# Fitting a nanobody to a deazaflavin-dependent oxidoreductase

How do you cover a greasy surface without stranding the polar groups mixed into it? That is the problem at this site on a nitroreductase family deazaflavin-dependent oxidoreductase from the Terrabacteria group. Its helices and loops set methionine, leucine and tyrosine beside serine, asparagine and exposed backbone, which need new hydrogen-bond partners if a binder displaces their water.

Target sequence: MPARTVMRMISGTHELWYRLSGGRIGGRLGHLPILLLTTTGRRSGRRLTTPLVYLPDGENLVIIASNGGSDRHPEWWLNLRSQPAAEVQIGPDTRAVVAHKAEGDERERLWRAVVELYHGYDEYRRMTSREIPVVVLTPKN

Starting nanobody, 115 residues: QVQLQESGGGLVQAGGSLRLSCAVSGILVAIADLYWYRQAPGKQRELVAIILPLDSPAYADSAKGRFTISRDNTKNTVYLQMDNLKPEDTAVYYCNARIGRASYWGQGTQVTVSS

Computed backbone of the complex, before any changes:
């Protein structure tokens, strides 16, 4: 009985349970590591928090602005283009980061690494004419 | 044991709609890469729609604007809503779920669109 009630509560907002549990709930989705990215809305100034699958790359974190096969970029990427300073939460830890879009050889290397682990992104690429941004989050210490 | 079972296929006139369902057991649809494929007689299987965890769907050009993939994590079910169907959409439709290197397929459901 209690486990079923807790499961119904967990089926709510991923962000909420991630925050409240310090990443114990929602910090992984099966085998997928999840971070919370908080960006600043370029027009509103409001903070927007999005759970995303990520790939570690040394001290950096790599996220993909796929928005599926859409011709439109995800809002978090539009926010980062305007204000590249952002915040991430991984597990219980929150830290400041700065975003940049990977280009050239960096993009090619990171795309291969992402697809090696997350094969579905290669199908997303095939289904859109838009180049999907590969976004690198560098820690601010 | 992982099982995927498609349903909702059938015969429909051109311009009509169908909703395919794929009931999943043994894994959670919330954490899987979810696909709909189709295979017309004498043709290779082609990807129609995909949805990754925490991401928006993507569609083949032939399906864009007409088909919608979705999931219901509570019912552990994947859907393909197909609107404005054309005879060219006639095929066996398969749902597929992938977790890491493991891939699971349903048996398929026939969709036949008459003119």
């Amino acid at each position: 009985m209690p486990a079923r009630t807790v499961m119904r509560m967990i089926s709510g907002t991923h962000e909420l349970w991630y925050r409240l549990s310090g990443g114990r709930i929602g910090g992984r989705l099966g085998h997928l590591p999840i971070l919370l990215l908080t960006t600043t809305g370029r027009r509103s100034g409001r903070r927007l928090t999005t759970p995303l699958v990520y790939l570690p790359d040394g001290e950096n974190l790599v996220i993909i602005a796929s928005n599926g096969g859409s011709d439109r970029h995800p809002e978090w990427w539009l926010n980062l283009r305007s204000q590249p300073a952002a915040e991430v939460q991984i597990g219980p830890d929150t830290r400041a980061v700065v975003a940049h879009k990977a280009e050239g050889d960096e993009r090619e290397r990171l795309w291969r690494a992402v697809v090696e682990l997350y094969h579905g992104y290669d199908e997303y690429r095939r289904m859109t004419s838009r180049e999907i941004p590969v976004v690198v989050l560098t820690p601010k210490n | 044991q992982v099982q995927l079972q498609e349903s909702g296929g059938g015969l429909v006139q051109a311009g009509g709609s169908l909703r395919l369902s794929c009931a999943v057991s043994g894994i959670l649809v919330a954490i899987a890469d979810l696909y709909w494929y189709r295979q017309a007689p004498g043709k290779q299987r082609e990807l129609v729609a995909i949805i990754l965890p925490l991401d928006s769907p993507a569609y083949a050009d032939s399906a864009k604007g007409r088909f919608t993939i979705s999931r219901d994590n509570t019912k552990n079910t994947v859907y393909l809503q197909m609107d404005n169907l054309k005879p060219e959409d006639t095929a066996v439709y398969y749902c597929n779920a992938r977790i890491g290197r493991a891939s699971y397929w349903g048996q398929g459901t026939q969709v036949t669109v008459s003119s």

Nothing here is measured in a lab: the structures and all effects on binding are computed. Numbering runs sequentially along each chain and follows no antibody scheme.

The starting nanobody makes most of its contacts through CDR2, the second of its three binding loops. Each mutant carries script-chosen substitutions and is compared with the template, the best design so far.

## Mutant 1: A58L

With A58L, the complex is predicted to form far less readily. The binder's A58, in CDR2, rests its methyl group against target Y124 and M127, whereas the leucine version has no reliable placement on the target. Leucine probably needs more room than this spot offers, and the template keeps alanine.

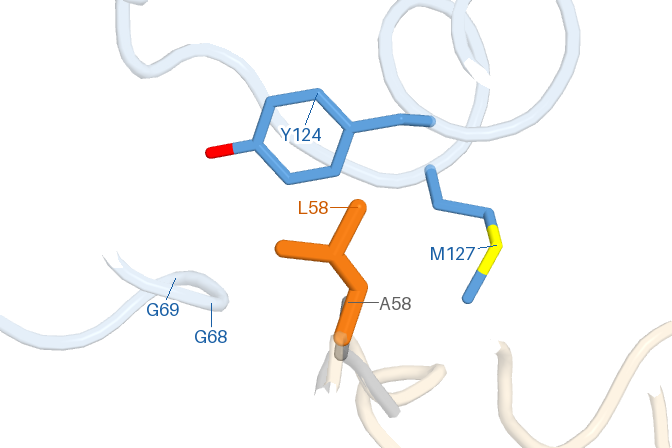
A58L beside target G68, G69, Y124 and M127, with the old side chain in gray, the new one in orange and target residues in blue. In every panel, a dashed line is a polar contact in that particular model; only those that persist from model to model count as bonds in the text.

## Mutant 2: L54V and R98K

Together, L54V and R98K greatly weaken predicted binding. In the template, CDR2's L54 reaches target H14, L29, I34 and L52, while R98 in CDR3 lies against target H119. The mutant finds no convincing fit. Valine may be too short for that largely hydrophobic patch, but the lysine could also be responsible. Neither is kept.

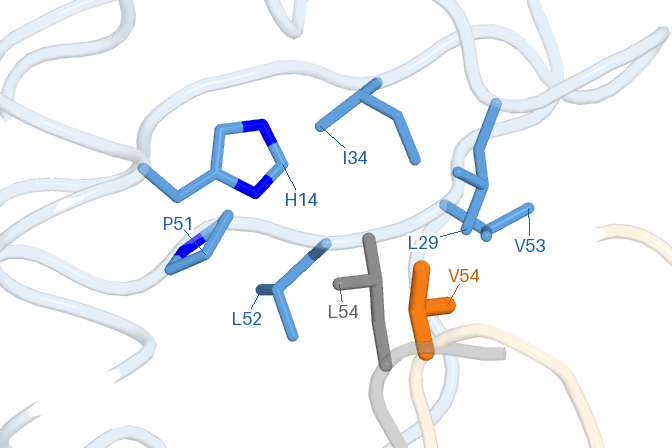
L54V among target H14, L29, I34, P51, L52 and V53.

## Mutant 3: L52T

After L52T, the nanobody is expected to bind much more loosely. Its L52 nestles against target G120, Y121 and Y124, with a backbone hydrogen bond to Y124. With threonine, the binding geometry becomes uncertain. A shorter, more polar side chain likely covers these rings poorly, and leucine stays.

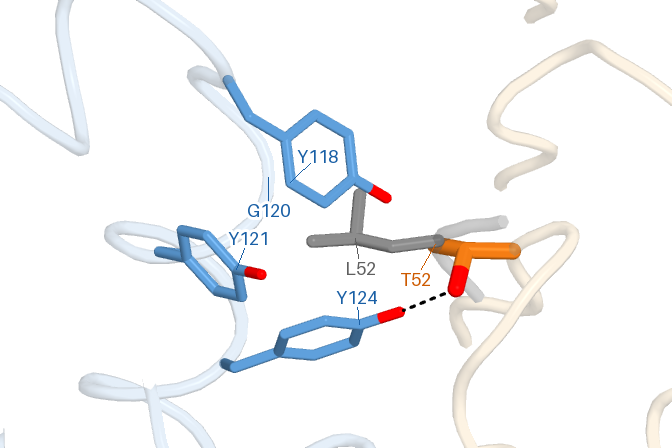
L52T next to target Y118, G120, Y121 and Y124.

## Mutant 4: I50V, D55F and S56V

Adding I50V, D55F and S56V should make binding far weaker, according to the prediction. The binder's I50 lies along target G120, E123, Y124 and M127. Its D55 hydrogen-bonds to target S66 and the G68 backbone, and its S56 to target N67.

Phenylalanine and valine side chains cannot make those bonds, which may explain why no dependable complex emerges. The three effects cannot be separated, and all three substitutions are dropped.

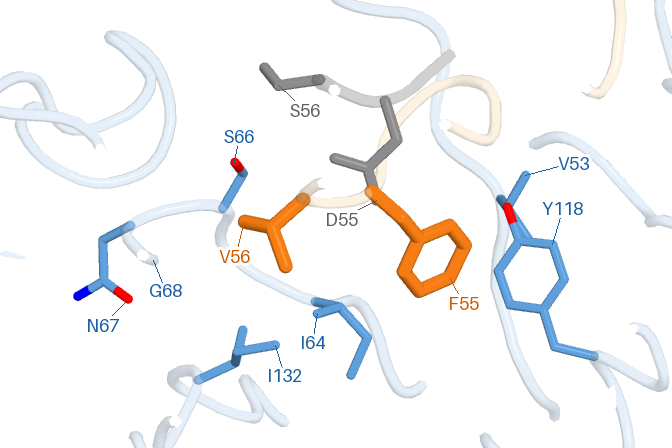
D55F and S56V, with target residues including S66, N67 and G68.

## Mutant 5: L52N and P53E

Swapping in L52N and P53E is predicted to leave a much weaker binder. The template's L52 covers target Y121 and Y124, and its P53 touches target L32. The mutant cannot be placed with confidence. Burying an amide and a charge at these nonpolar contacts is plausibly costly, so the template stands.

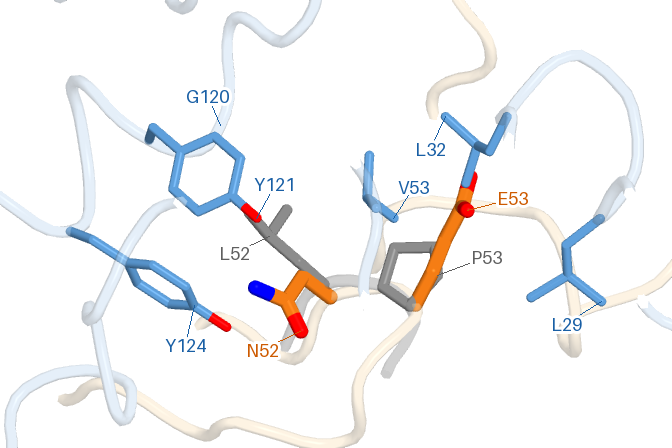
L52N and P53E laid onto the earlier design's pose, near target L29, L32, Y121 and Y124.

## Mutant 6: P53V

With P53V, the modelled complex forms more readily. Where proline meets target L32, valine meets target L29. The binder also engages target Y118, through packing by L52 and both packing and a hydrogen bond by D33 in CDR1. In exchange, binder I31, I50 and R98 lose contact with target G30, G120 and H119, respectively.

Removing the proline ring may let CDR2 settle differently while staying hydrophobic. This mutant becomes the template.

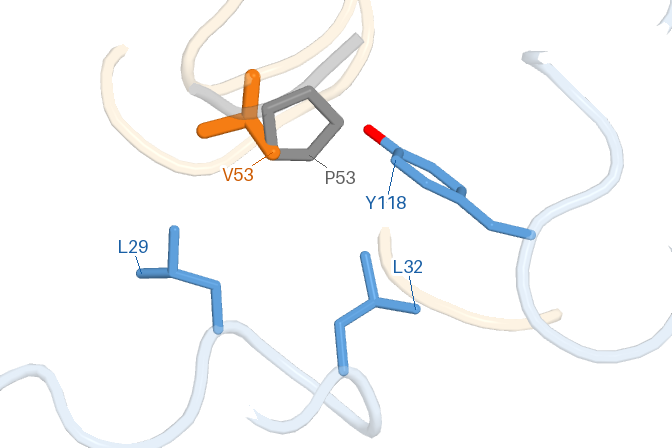
P53V with target L29, L32 and Y118.

## Mutant 7: D55E and Y59W

D55E and Y59W sharply weaken computed binding. The binder's D55 bonds to target S66 and the G68 backbone while leaning on Y124, and its Y59 only grazes target M127. No clear arrangement emerges for the mutant. Glutamate keeps the charge but may overshoot those partners, though tryptophan's bulk could matter too. Both are discarded.

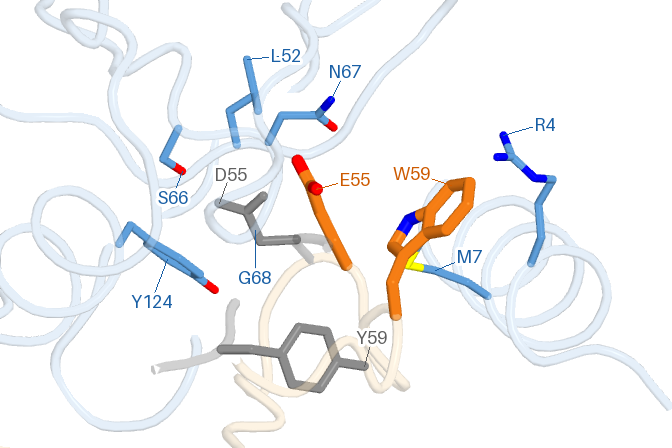
D55E and Y59W, with target residues including R4, M7, S66, G68 and Y124.

## Mutant 8: D55E, A58L and Y59N

After D55E, A58L and Y59N, the predicted grip is far looser. These alter the binder's hydrogen-bonding D55, its A58 against target G68, Y124 and M127, and its marginal Y59. The resulting structure is too uncertain to read contacts from. A58L is damaging alone in the starting design and could be enough here. The template is unchanged.

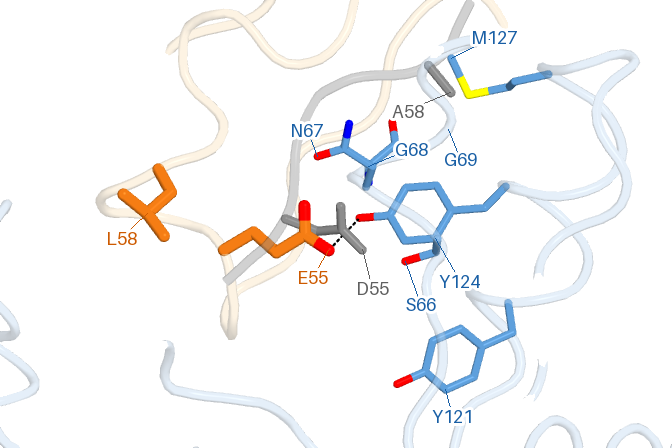
D55E and A58L near target S66, N67, G68, Y124 and M127.

## Mutant 9: A30D, L34G and S56G

Adding A30D, L34G and S56G is expected to make binding much weaker. In CDR1, D30 now touches target M7, while position 34 has no steady contact before or after. The binder's G56 keeps the backbone bond to target Y124 but loses serine's bond to N67.

Elsewhere, gains include a salt bridge from binder R98 to target E123, while binder L52 loses its contact with target Y118 and its bond to Y124. Two new glycines may leave the nanobody too flexible, but the contacts single out no cause. Nothing carries forward.

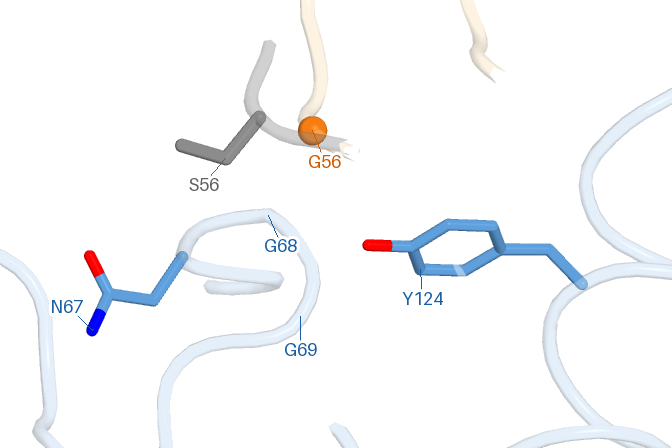
S56G beside target N67, G68, G69 and Y124.

## Mutant 10: S56W and Y59K

Swapping in S56W and Y59K leaves a far weaker binder in the prediction. The nanobody sits differently: W56 has no steady contact to replace serine's bonds to target N67 and Y124, and K59 merely brushes N67. Tryptophan may be too bulky for the original arrangement, although lysine's part is unresolved. The pair is set aside.

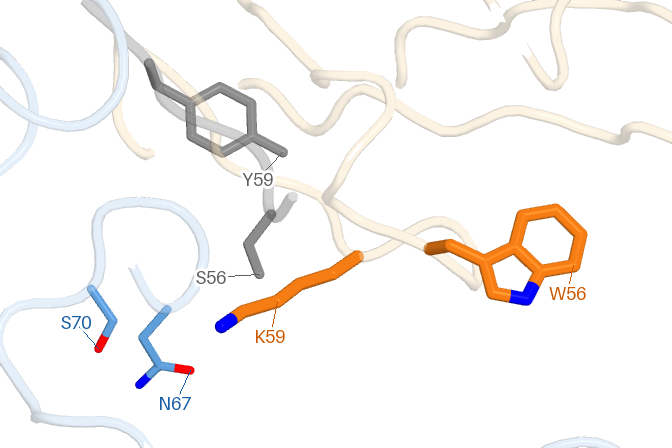
S56W and Y59K near target N67 and S70, with the old binder laid onto the new pose.

## Mutant 11: I50L and R101I

With I50L and R101I, the complex is computed to form more readily. The binder's L50 touches the same target residues as isoleucine: E123, Y124 and M127. In CDR3, R101 skims target H31, while I101 has no lasting contact. Binder V53 picks up target L32, and binder D33 and L52 let go of target Y118.

Leucine's shape might suit the helix better, but the contacts do not clearly explain the gain. Both substitutions join the template.

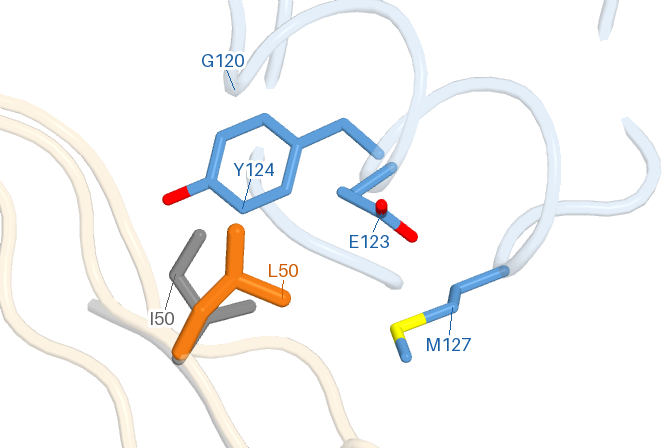
I50L against target G120, E123, Y124 and M127.

## Mutant 12: L28P and P57F

L28P and P57F are predicted to weaken binding severely. The binder's L28, in CDR1, has no regular partner, but its P57 makes a backbone-to-backbone hydrogen bond with target G69. The mutant lacks a trustworthy fit. Adding one proline and removing another could reshape either loop, and neither change is kept.

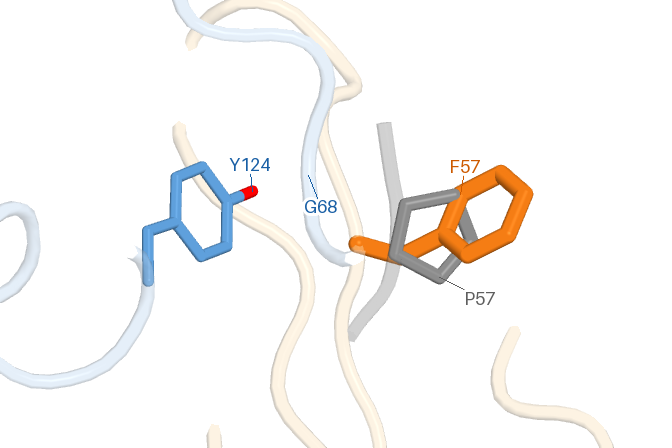
P57F laid onto the earlier design's pose, beside target G68 and Y124.

## Mutant 13: L54D

After L54D, the modelled nanobody binds far more loosely. Its L54 sits among target L29, I34, P51 and L52, and aspartate yields no well-defined complex. The likely cost is stripping water from a charge in nonpolar surroundings. The template retains leucine.

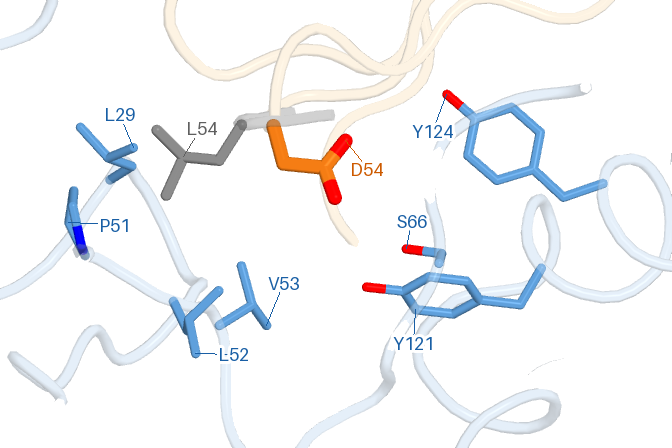
L54D laid onto the earlier design's pose, with target residues including L29, P51, L52 and V53.

## Mutant 14: I31L and L52F

Adding I31L and L52F should make binding much weaker, the model predicts. The template's I31 contacts target L29, and its L52 fits against target G120, Y121 and Y124. The mutant's position is unresolved. Phenylalanine's rigid ring may not fit where leucine does, though I31L could contribute. Both are dropped.

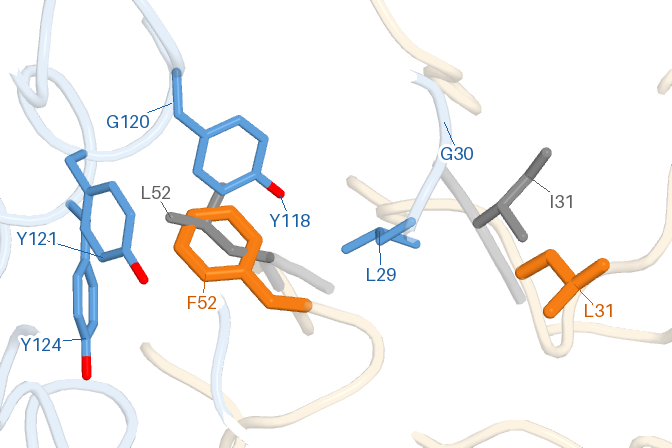
I31L and L52F with target L29, G30, Y118, G120, Y121 and Y124.

## Mutant 15: V53Y, S56L and A102D

Swapping in V53Y, S56L and A102D is predicted to give a stronger binder. Where its V53 touches target L29 and L32, Y53 spans I10, H14 and L29 and hydrogen-bonds to H14. Its L56 gives up serine's bond to target N67 but still touches that residue, keeps the backbone bond to Y124, and reaches A3, R4 and M7. Position 102, in CDR3, has no steady contact either way.

The contacts with target Y118 return, while binder L54 leaves target L29 and I34. Wider coverage of the target's N-terminal helix plausibly explains the gain, though no single substitution can take the credit. All three enter the template.

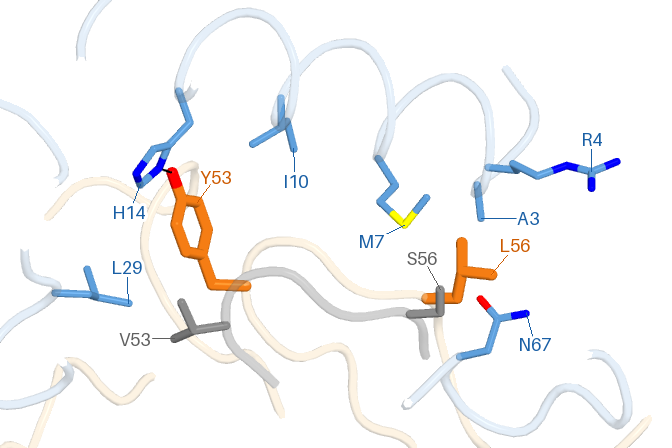
V53Y and S56L with target A3, R4, M7, I10, H14, L29 and N67.

## Mutant 16: I31F and D33N

With I31F and D33N, the complex is expected to form far less readily. The binder's F31 just grazes target L29, as isoleucine does, and N33 preserves both the packing and the hydrogen bond with target Y118. These contacts do not explain the loss. The template stays.

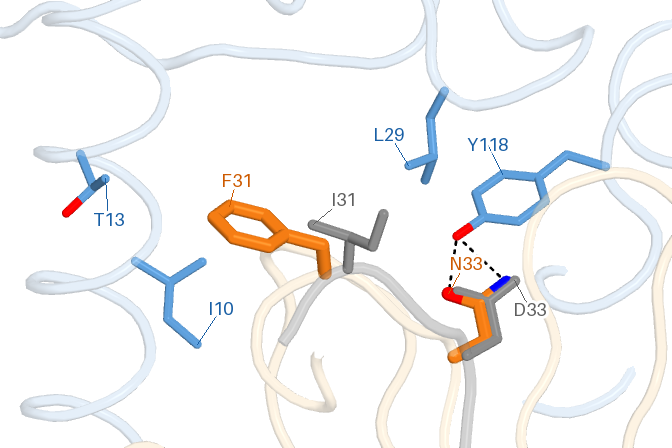
I31F and D33N near target I10, T13, L29 and Y118.

## What this target wants

The best design is mutant 15, with a confidently modelled interface and far better predicted binding than the start. Its net substitutions are I50L, P53Y (by way of valine), S56L, R101I and A102D.

Final sequence: QVQLQESGGGLVQAGGSLRLSCAVSGILVAIADLYWYRQAPGKQRELVALILYLDLPAYADSAKGRFTISRDNTKNTVYLQMDNLKPEDTAVYYCNARIGIDSYWGQGTQVTVSS

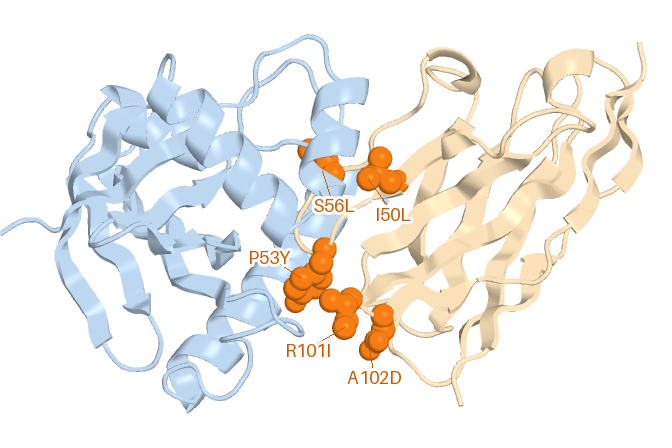
The whole final complex, with the target in pale blue, the binder in pale orange and side chains that differ from the start as orange spheres.

The predictions favor a largely hydrophobic CDR2 with a polar anchor. Binder L50, L52 and the small A58, helped by framework L47, cover the target helix around Y124 and M127. Binder Y53, L54 and L56 cover the N-terminal helix, with tyrosine adding a hydrogen bond to target H14. The anchor is binder D55, bonded to target S66 and G68, alongside the backbone bond from binder P57 to target G69. Outside CDR2, binder D33 holds target Y118, and binder I99 and I101 touch target L29 and H31.

The clearest things to avoid, each tested alone, are threonine at binder position 52, aspartate at 54 and leucine at 58. Combined substitutions argue more tentatively against replacing D55 or P57, shortening L54, or putting phenylalanine at 52 or glycine or tryptophan at 56. Overall, the predictions favor preserving L52, L54, D55 and A58 while extending the interface with tyrosine at 53 and leucine at 56.